Minibinder mutations against anthranilate synthase component II

The target is anthranilate synthase component II (glutamine amidotransferase) from a Vulcanimicrobiota bacterium.

Target sequence, possibly one domain of the protein: MMVLFVDNYDSFSYNVVHLLASQGASVRFMHADDPALGIETLAEVDAMTIGPGPGEPRDTPMLGRLIAAAIERDLPTLGVCLGQQAIGERLGARVVHAPRPMHGKTDAIEHLGRGLFAGLPNPFRATRYHSLALEPASLPTGIEVHAHSSDGVVQAIAVTGKRCFGVQFHPESVLSECGEALVANFLALASR

Starting binder: RELKPWTARQYEKIIELQEEGLKEFYREVKENGLTSYDEIDKAFIKMNRKALKKVERVVFEDNQ

Here is the predicted structure of the unmutated complex.
């Protein structure tokens, strides 16, 4: 399975790539601002992952275009950190400051046991590296919340009727539990 | 370009680099008394840029 990894210049991007590859994916790595990256690139791959990064999703206009096209085509998509924020923002949610900045601290992730979280312990601990998050009140009806952290922050989403998922926490962190199983679930869902 | 899973050596090196970067970040936050989102985010972005260069050297130089 070929996964396009859309890179947003983050020091943990390659940890996500490693996690995907360790679970059996072939990973095509492209910077989000690569002039060769376009909607047509999606026809060449079986799934997409949008990586973490500094800043806000709107700093990279190509993300929104790729997300819209992937959702329309039901191209399996996983957004990590900035990637979740980009998915939510493209569908009309707002990105706001989280209640406090988190930079490398673990937290309990409570989830619904569905989609990416099928068969995973509940709760499990995962690393958070973010000062921004999706505003819960702004989530459109087409976005389901699949996980929260202890402070009520949206830690995972799914787009209704599509294989499009996001997580705010970092499954690729060495301190995160369940990262391999979560990514294996994504790849299984992407495979049908 | 297509990327492969890390070797055990690459994994160890990258984890060490990221741990050192995080320690450096927290030291800067503590020593300079940073408390606002802007101050903390700027310190984290600085650490992220430094760490990224080092990680890429491990990924691309050791992978060849």
């Amino acid at each position: 399975m070929m996964v396009l990894f859309v890179d947003n210049y983050d020091s943990f991007s390659y940890n996500v790539v490693h996690l995907l590859a360790s679970q059996g994916a072939s990973v095509r790595f492209m910077h989000a601002d690569d002039p060769a990256l376009g909607i047509e690139t999606l026809a060449e791959v079986d799934a997409m992952t949008i990586g973490p990064g500094p800043g806000e999703p709107r700093d990279t206009p190509m993300l929104g275009r790729l997300i819209a096209a992937a959702i329309e085509r039901d191209l399996p998509t996983l957004g990590v950190c900035l990637g979740q924020q980009a998915i939510g923002e493209r569908l009309g949610a707002r990105v706001v400051h989280a209640p406090r900045p988190m930079h490398g601290k673990t937290d309990a992730i409570e989830h619904l046991g569905r989609g990416l979280f099928a068969g995973l312990p509940n709760p499990f601990r995962a690393t958070r590296y973010h000062s921004l998050a999706l505003e819960p009140a702004s989530l459109p009806t087409g976005i389901e919340v699949h996980a929260h952290s202890s402070d009520g922050v949206v830690q995972a989403i799914a787009v209704t009727g599509k294989r499009c998922f996001g997580v705010q926490f970092h499954p690729e962190s060495v301190l995160s539990e369940c990262g391999e199983a979560l990514v294996a679930n994504f790849l299984a869902l992407a495979s049908r | 370009r297509e990327l492969k899973p890390w070797t055990a050596r690459q994994y160890e090196k990258i984890i060490e680099l990221q741990e050192e970067g995080l320690k450096e970040f927290y030291r800067e936050v503590k020593e300079n008394g940073l408390t606002s989102y802007d101050e903390i985010d700027k310190a984290f972005i600085k650490m992220n840029r430094k760490a990224l260069k080092k990680v890429e050297r491990v990924v691309f130089e050791d992978n060849q």

All structures and binding outcomes below were predicted by computer, not measured.

Design 1. The mutation E2A removed a glutamate in the binder's N-terminal loop that only grazed the target's M2, V27 and R28. Predicted binding was essentially unchanged, so the starting binder remained the best design so far. The alanine just brushed V27, which suggests the glutamate had contributed little. Farther away, the binder's D41 lost its hydrogen bond to target H103, at no evident cost.

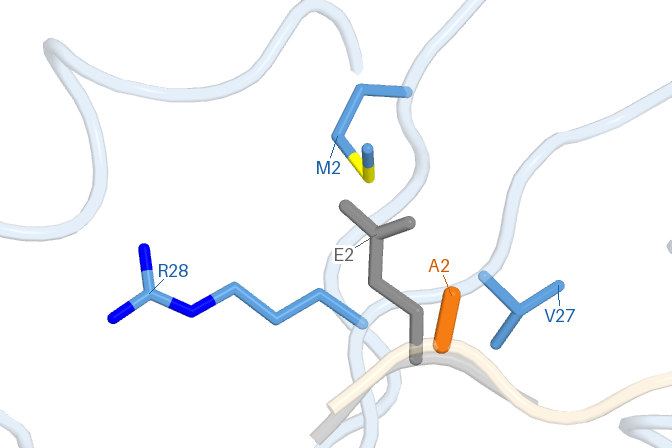
E2A beside target M2, V27 and R28, with the old side chain in gray, the new one in orange and target residues in blue. Only one of the repeated predictions is pictured each time, with dashes for its possible hydrogen bonds; only those that persist from model to model count as bonds in the text.

Design 2. E56W+V59Y changed neighboring residues in the binder's second helix. Both rested against target Y14, and E56 also hydrogen-bonded to it. The pair was predicted to impair binding severely and was dropped. The new rings still touched Y14, but the hydrogen bond was gone, as was the contact between binder Y26 and target K105. Crowding around Y14 is a plausible cause, though neither mutation was tested alone.

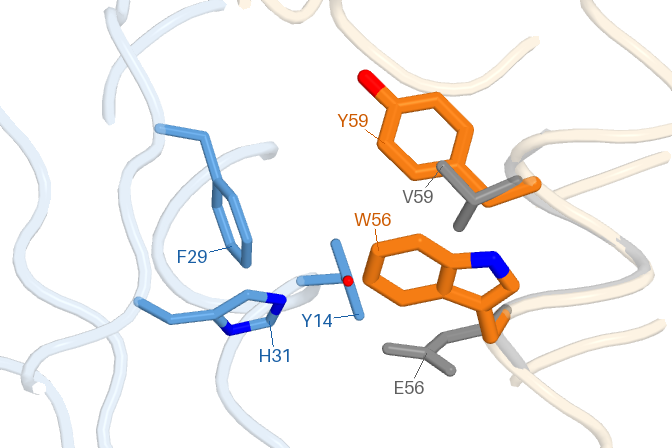
E56W+V59Y with target Y14, F29 and H31.

Design 3. E2D+N48F shortened the loosely engaged loop glutamate and replaced an asparagine in the second helix, which hydrogen-bonded to target S11 and to the backbone of Y9 and S11. Together they were predicted to impair binding greatly, and neither was kept. The aspartate formed a salt bridge with target R28, while the phenylalanine lay against D10, S11 and F12. I suspect N48F, because a phenyl ring cannot replace an amide's hydrogen bonds, but the pairing leaves that unproven.

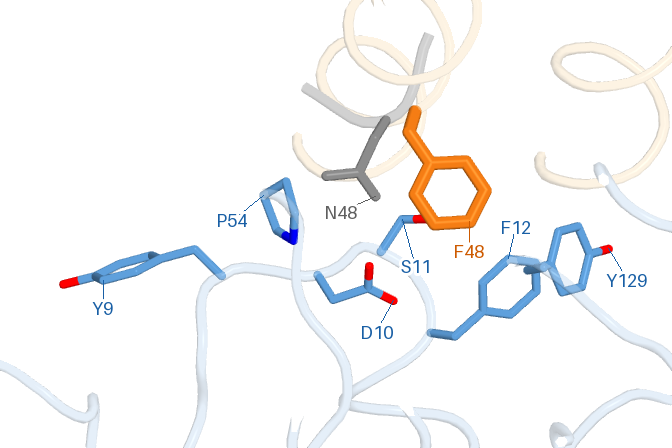
N48F at target Y9, D10, S11 and F12.

Design 4. F44W enlarged an aromatic residue in the second helix that sat against target H103 and Y129. This was predicted to improve binding, and it became the best design so far. The tryptophan kept both partners, and its broader ring probably covered them more fully. Elsewhere, binder Y26 gained contact with target H103, binder I40 reached P101, and binder N48 hydrogen-bonded to D10. The binder's D41 gave up its bond to H103.

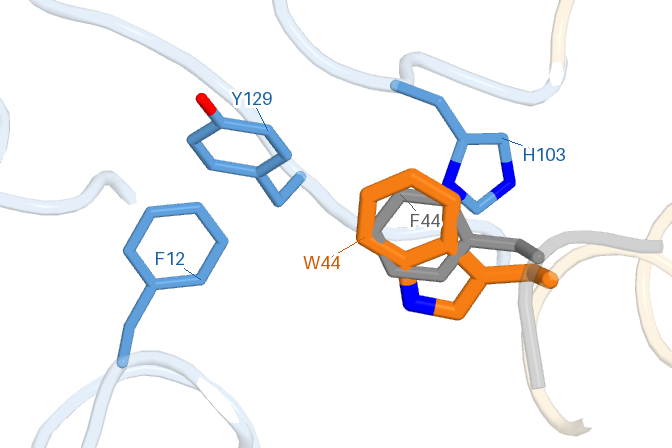
F44W with target F12, H103 and Y129.

Design 5. R1E+F60Y altered both ends of the binder. R1 made a backbone-to-backbone hydrogen bond with target F29, and F60, in the second helix, touched target Y14. Binding was predicted to stay about level with the F44W design, which remained the best so far. Both contacts survived, as one might expect when the first relies on the main chain and the second retains its ring. Binder E56 lost its hydrogen bond to Y14, so that bond alone is unlikely to explain design 2.

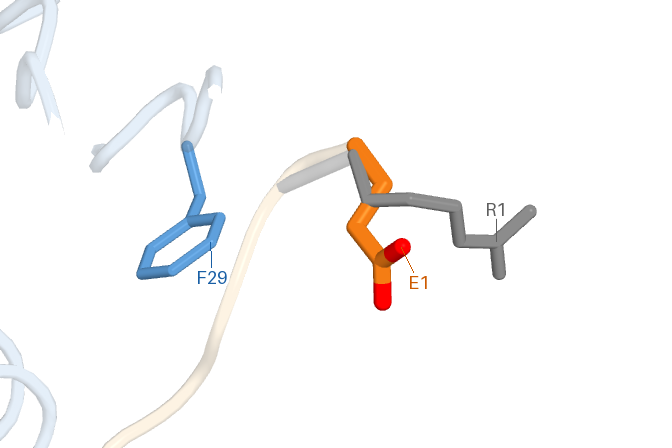
R1E next to target F29.

Design 6. D41Q lengthened and neutralized an aspartate in the second helix that hydrogen-bonded to target S131. The prediction was that it would impair binding sharply, so the aspartate stayed. The glutamine still bonded to S131 and also reached the backbone of target P54. However, binder Y37 lost its bond to the A98 backbone, and binder L22 and Y26 came away from G104 and K105. The site may need a short carboxylate specifically, with the longer amide disturbing the fit around it.

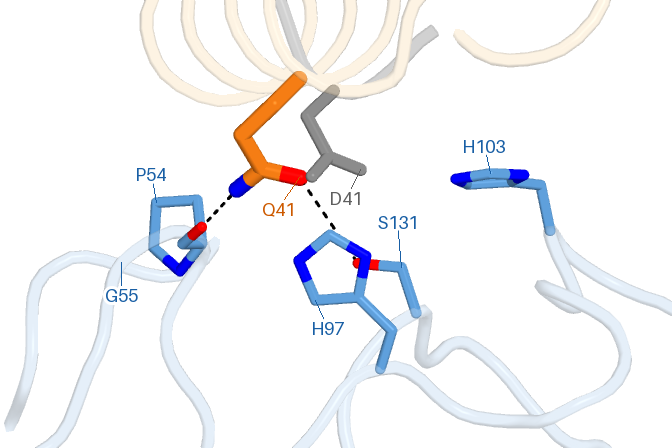
D41Q among target P54, G55, H97, H103 and S131.

Design 7. A51L put a larger side chain in the second helix, where alanine had made only faint contact with target S11. It had no appreciable effect on predicted binding and was not carried forward. The leucine did settle against S11, but binder L22 shifted from target G104 to Y129, and the contacts with K105 and P101 lapsed. Covering a small polar residue with leucine probably offered little to begin with.

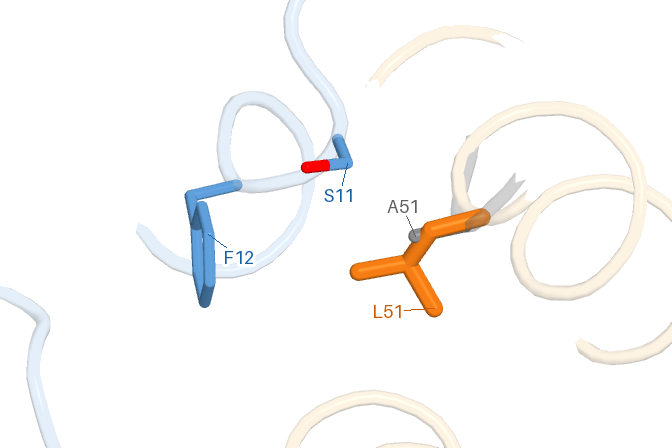
A51L near target S11 and F12.

Design 8. V55S placed a small polar residue in the second helix, where valine had leaned on target Y14. The mutation was predicted to impair binding and was discarded. The serine lost Y14 and only skimmed target S11. Valine's branched, nonpolar side chain likely suits the tyrosine ring in a way that a short hydroxyl-bearing one cannot.

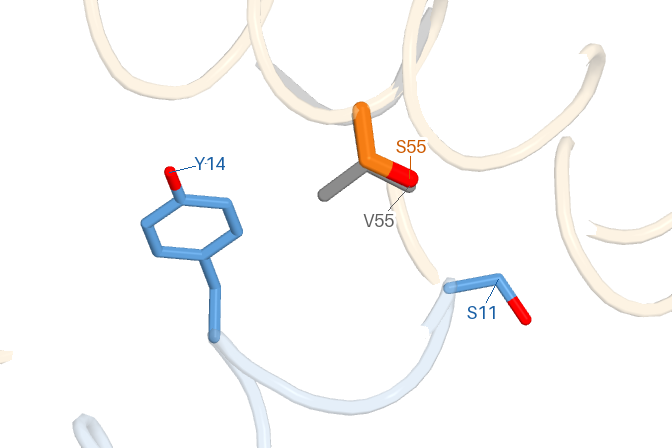
V55S with target S11 and Y14.

Design 9. Y37L replaced a tyrosine near the start of the second helix. It had nestled against target H97, R100, P101 and S131 and hydrogen-bonded to the backbone of A98, P99 and R100. Leucine was predicted to impair binding, so F44W alone remained the best design so far. Only H97 and P101 stayed in contact with the new residue, and the hydrogen bonds disappeared. This target loop seems to want both a ring to fill it and a hydroxyl to engage its backbone.

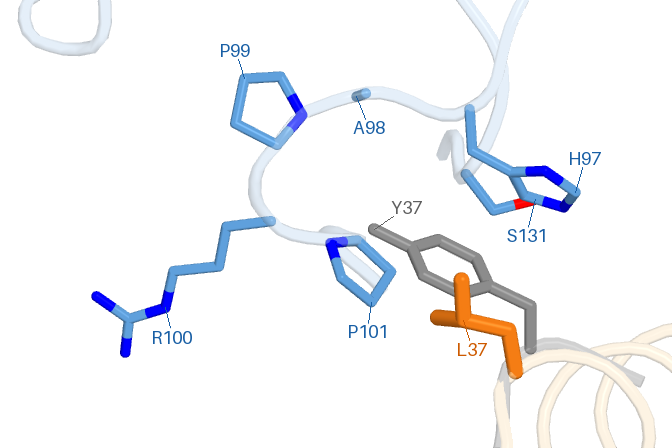
Y37L at the target stretch from H97 to P101, with S131.

Design 10. I14Y changed an isoleucine in the binder's first helix that hardly reached target N15. It was predicted to impair binding heavily and was set aside. The new tyrosine pressed against N15, while binder Q18 lost its hydrogen bond to that same residue. Binder L22 and Y26 also lost their side-chain packing with G104 and H103. The bulky ring may have displaced Q18 and nudged the helix out of position.

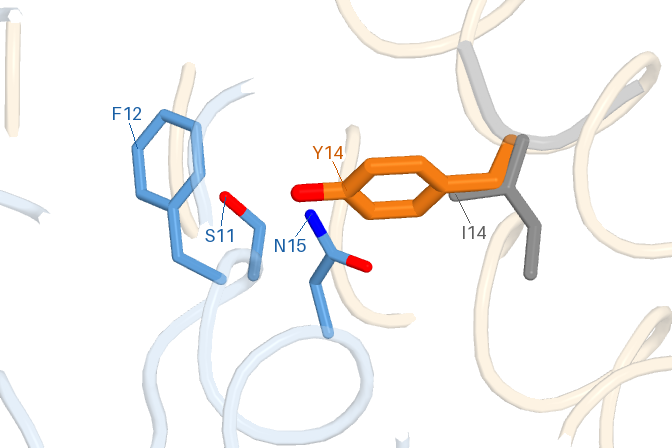
I14Y with target S11, F12 and N15.

Design 11. L3I+D41A combined a loop mutation with one in the second helix. L3 sat against target Y14, V17 and F29 and made a backbone hydrogen bond with V27, while D41 bonded to target S131. The combination was predicted to impair binding, and both original residues were retained. The isoleucine kept the nonpolar contacts but lost the V27 bond, and the alanine made no consistent contact. Either loss could be responsible, although the result agrees with design 6 in pointing to aspartate at position 41.

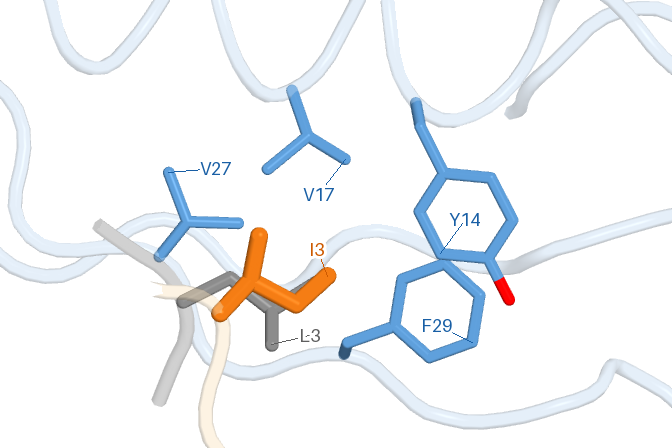
L3I with target Y14, V17, V27 and F29.

Design 12. R1M+P5A made two changes in the binder's N-terminal loop, where R1 was backbone-bonded to target F29 and P5 touched target A21. The pair was predicted to improve binding and joined F44W in the best design so far. The methionine and alanine made the same contacts as the residues they replaced, so the contacts do not explain the gain. Removing proline might have let the loop relax, but the credit cannot be split between the mutations.

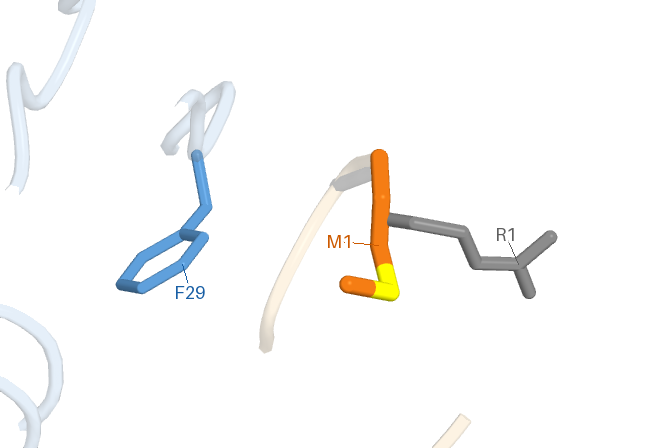
R1M beside target F29.

Design 13. F25L+V55F removed a ring from the first helix and added one to the second. F25 had rested on target H103, and V55 on target Y14. This exchange was predicted to impair binding badly and went no further. The leucine left H103 and just grazed Y129, while the phenylalanine met S11 instead of Y14. Binder Q18 and N48 also lost their bonds to the S11 backbone and D10, respectively. Either mutation could be at fault, but with design 8 the result suggests that position 55 needs a nonpolar residue of modest size.

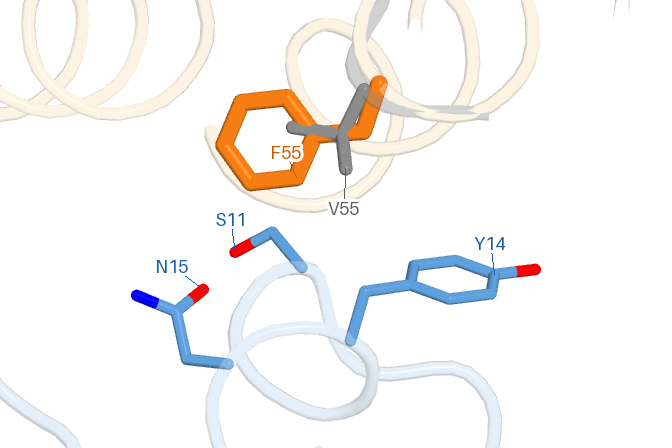
V55F with target S11, Y14 and N15.

Design 14. In L3F+Y11F, the mutated residues were the loop leucine, which touched target Y14, V17 and F29 and was backbone-bonded to V27, and a first-helix tyrosine lying against target H18. Together the mutations were predicted to impair binding, so they were not adopted. Each phenylalanine preserved the old contacts, and the one at position 11 also reached target V174. The contacts therefore give no clear reason for the decline.

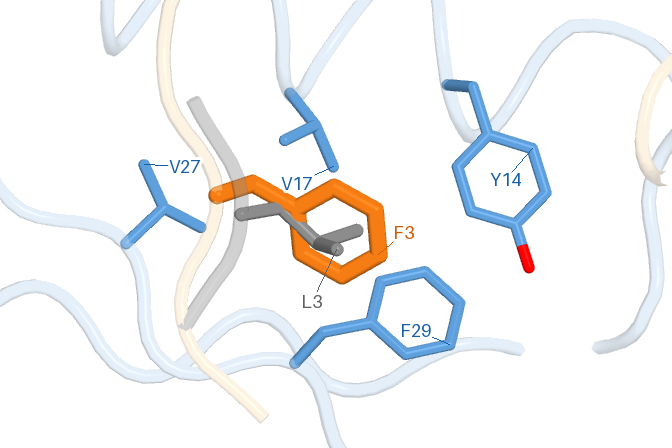
L3F among target Y14, V17, V27 and F29.

Design 15. Q18R+L52K introduced a positive charge into each helix. Q18 had touched target F12 and hydrogen-bonded to N15 and the S11 backbone, while L52 lay across target Y9, D10, S11 and Y14. The two were predicted to impair binding by a wide margin and were dropped. The arginine kept F12 and bonded to S11 but lost N15, and the lysine retained only Y9 and S11. Long charged side chains probably fit this closely covered patch poorly, though their separate effects are unknown.

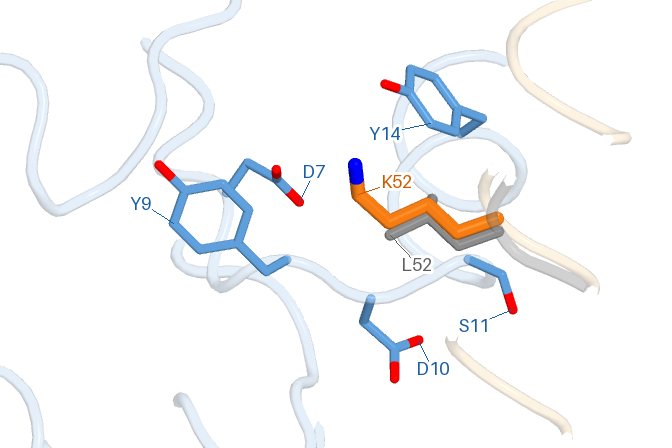
L52K with target D7, Y9, D10, S11 and Y14.

Design 16. W6L shrank a loop tryptophan that contacted target Y14, N15 and H18 and hydrogen-bonded to H18 through its own backbone. The change was predicted to improve binding, making this the best design so far, with R1M+P5A+F44W carried along. The leucine kept both interactions with H18 but no longer reached Y14 or N15. Binder I45 gained contact with target P54, while binder L52 left Y14 and E56 lost its bond to it. These contacts do not readily account for the gain; perhaps the tryptophan had been a little too large for the loop to sit comfortably.

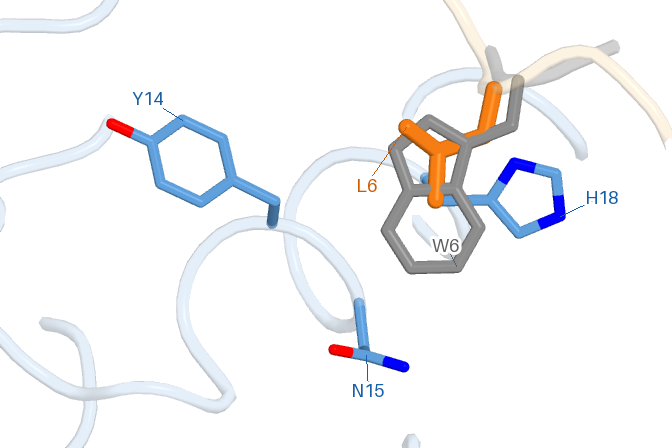
W6L with target Y14, N15 and H18.

Design 17. E2V replaced the loop glutamate, which lightly brushed target M2, S26, V27 and R28. Predicted binding hardly moved, and the mutation was not kept. The valine made a firmer contact with M2, but as in design 1, this side chain seemed to matter little.

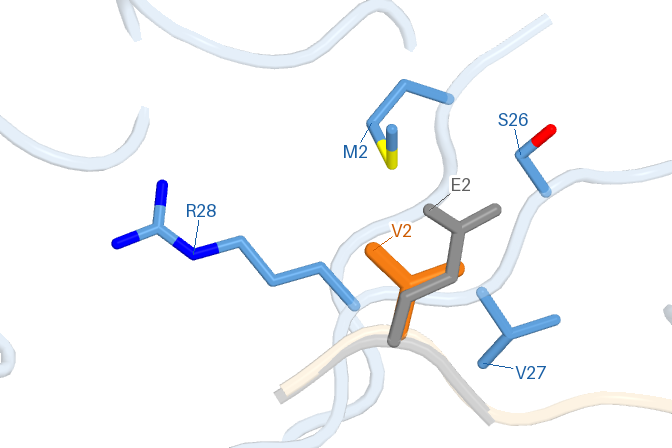
E2V near target M2, S26, V27 and R28.

The best design overall was design 16, carrying R1M+P5A+W6L+F44W. It was predicted to improve binding greatly over the starting binder, and its interface was modelled with confidence.

Final binder: MELKALTARQYEKIIELQEEGLKEFYREVKENGLTSYDEIDKAWIKMNRKALKKVERVVFEDNQ

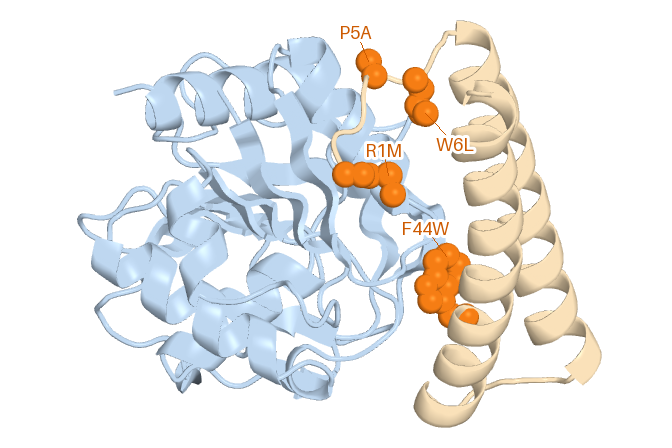
The final complex, with the target in pale blue, the binder in pale orange and the side chains that differ from the start as orange spheres.

The predictions favor a binder that covers the target's H97 to H103 region with aromatic residues and well-placed polar groups. That means tyrosine at binder position 37 for the A98 to R100 backbone, aspartate at 41 for S131, and tryptophan at 44 against H103 and Y129. Binder F25 and Y26 also flanked H103, though neither was tested alone.

Around target Y9 to N15, the predictions favor keeping the amides of binder Q18 and N48 for hydrogen bonding, with leucine at 52 and valine at 55 for nonpolar contact. Of these, only position 55 was changed by itself. In the binder's N-terminal loop, they favor backbone bonds to target V27, F29 and H18, leucine at 3 and 6, and methionine at 1 paired with alanine at 5. Position 2 accepted alanine or valine, and position 51 accepted leucine, without predicted benefit.

The predictions argue against a large ring at binder position 14, serine at 55, leucine at 37 and glutamine at 41. On evidence from paired mutations only, they also discourage new aromatics at 48, 55, 56 and 59 and positive charges at 18 and 52.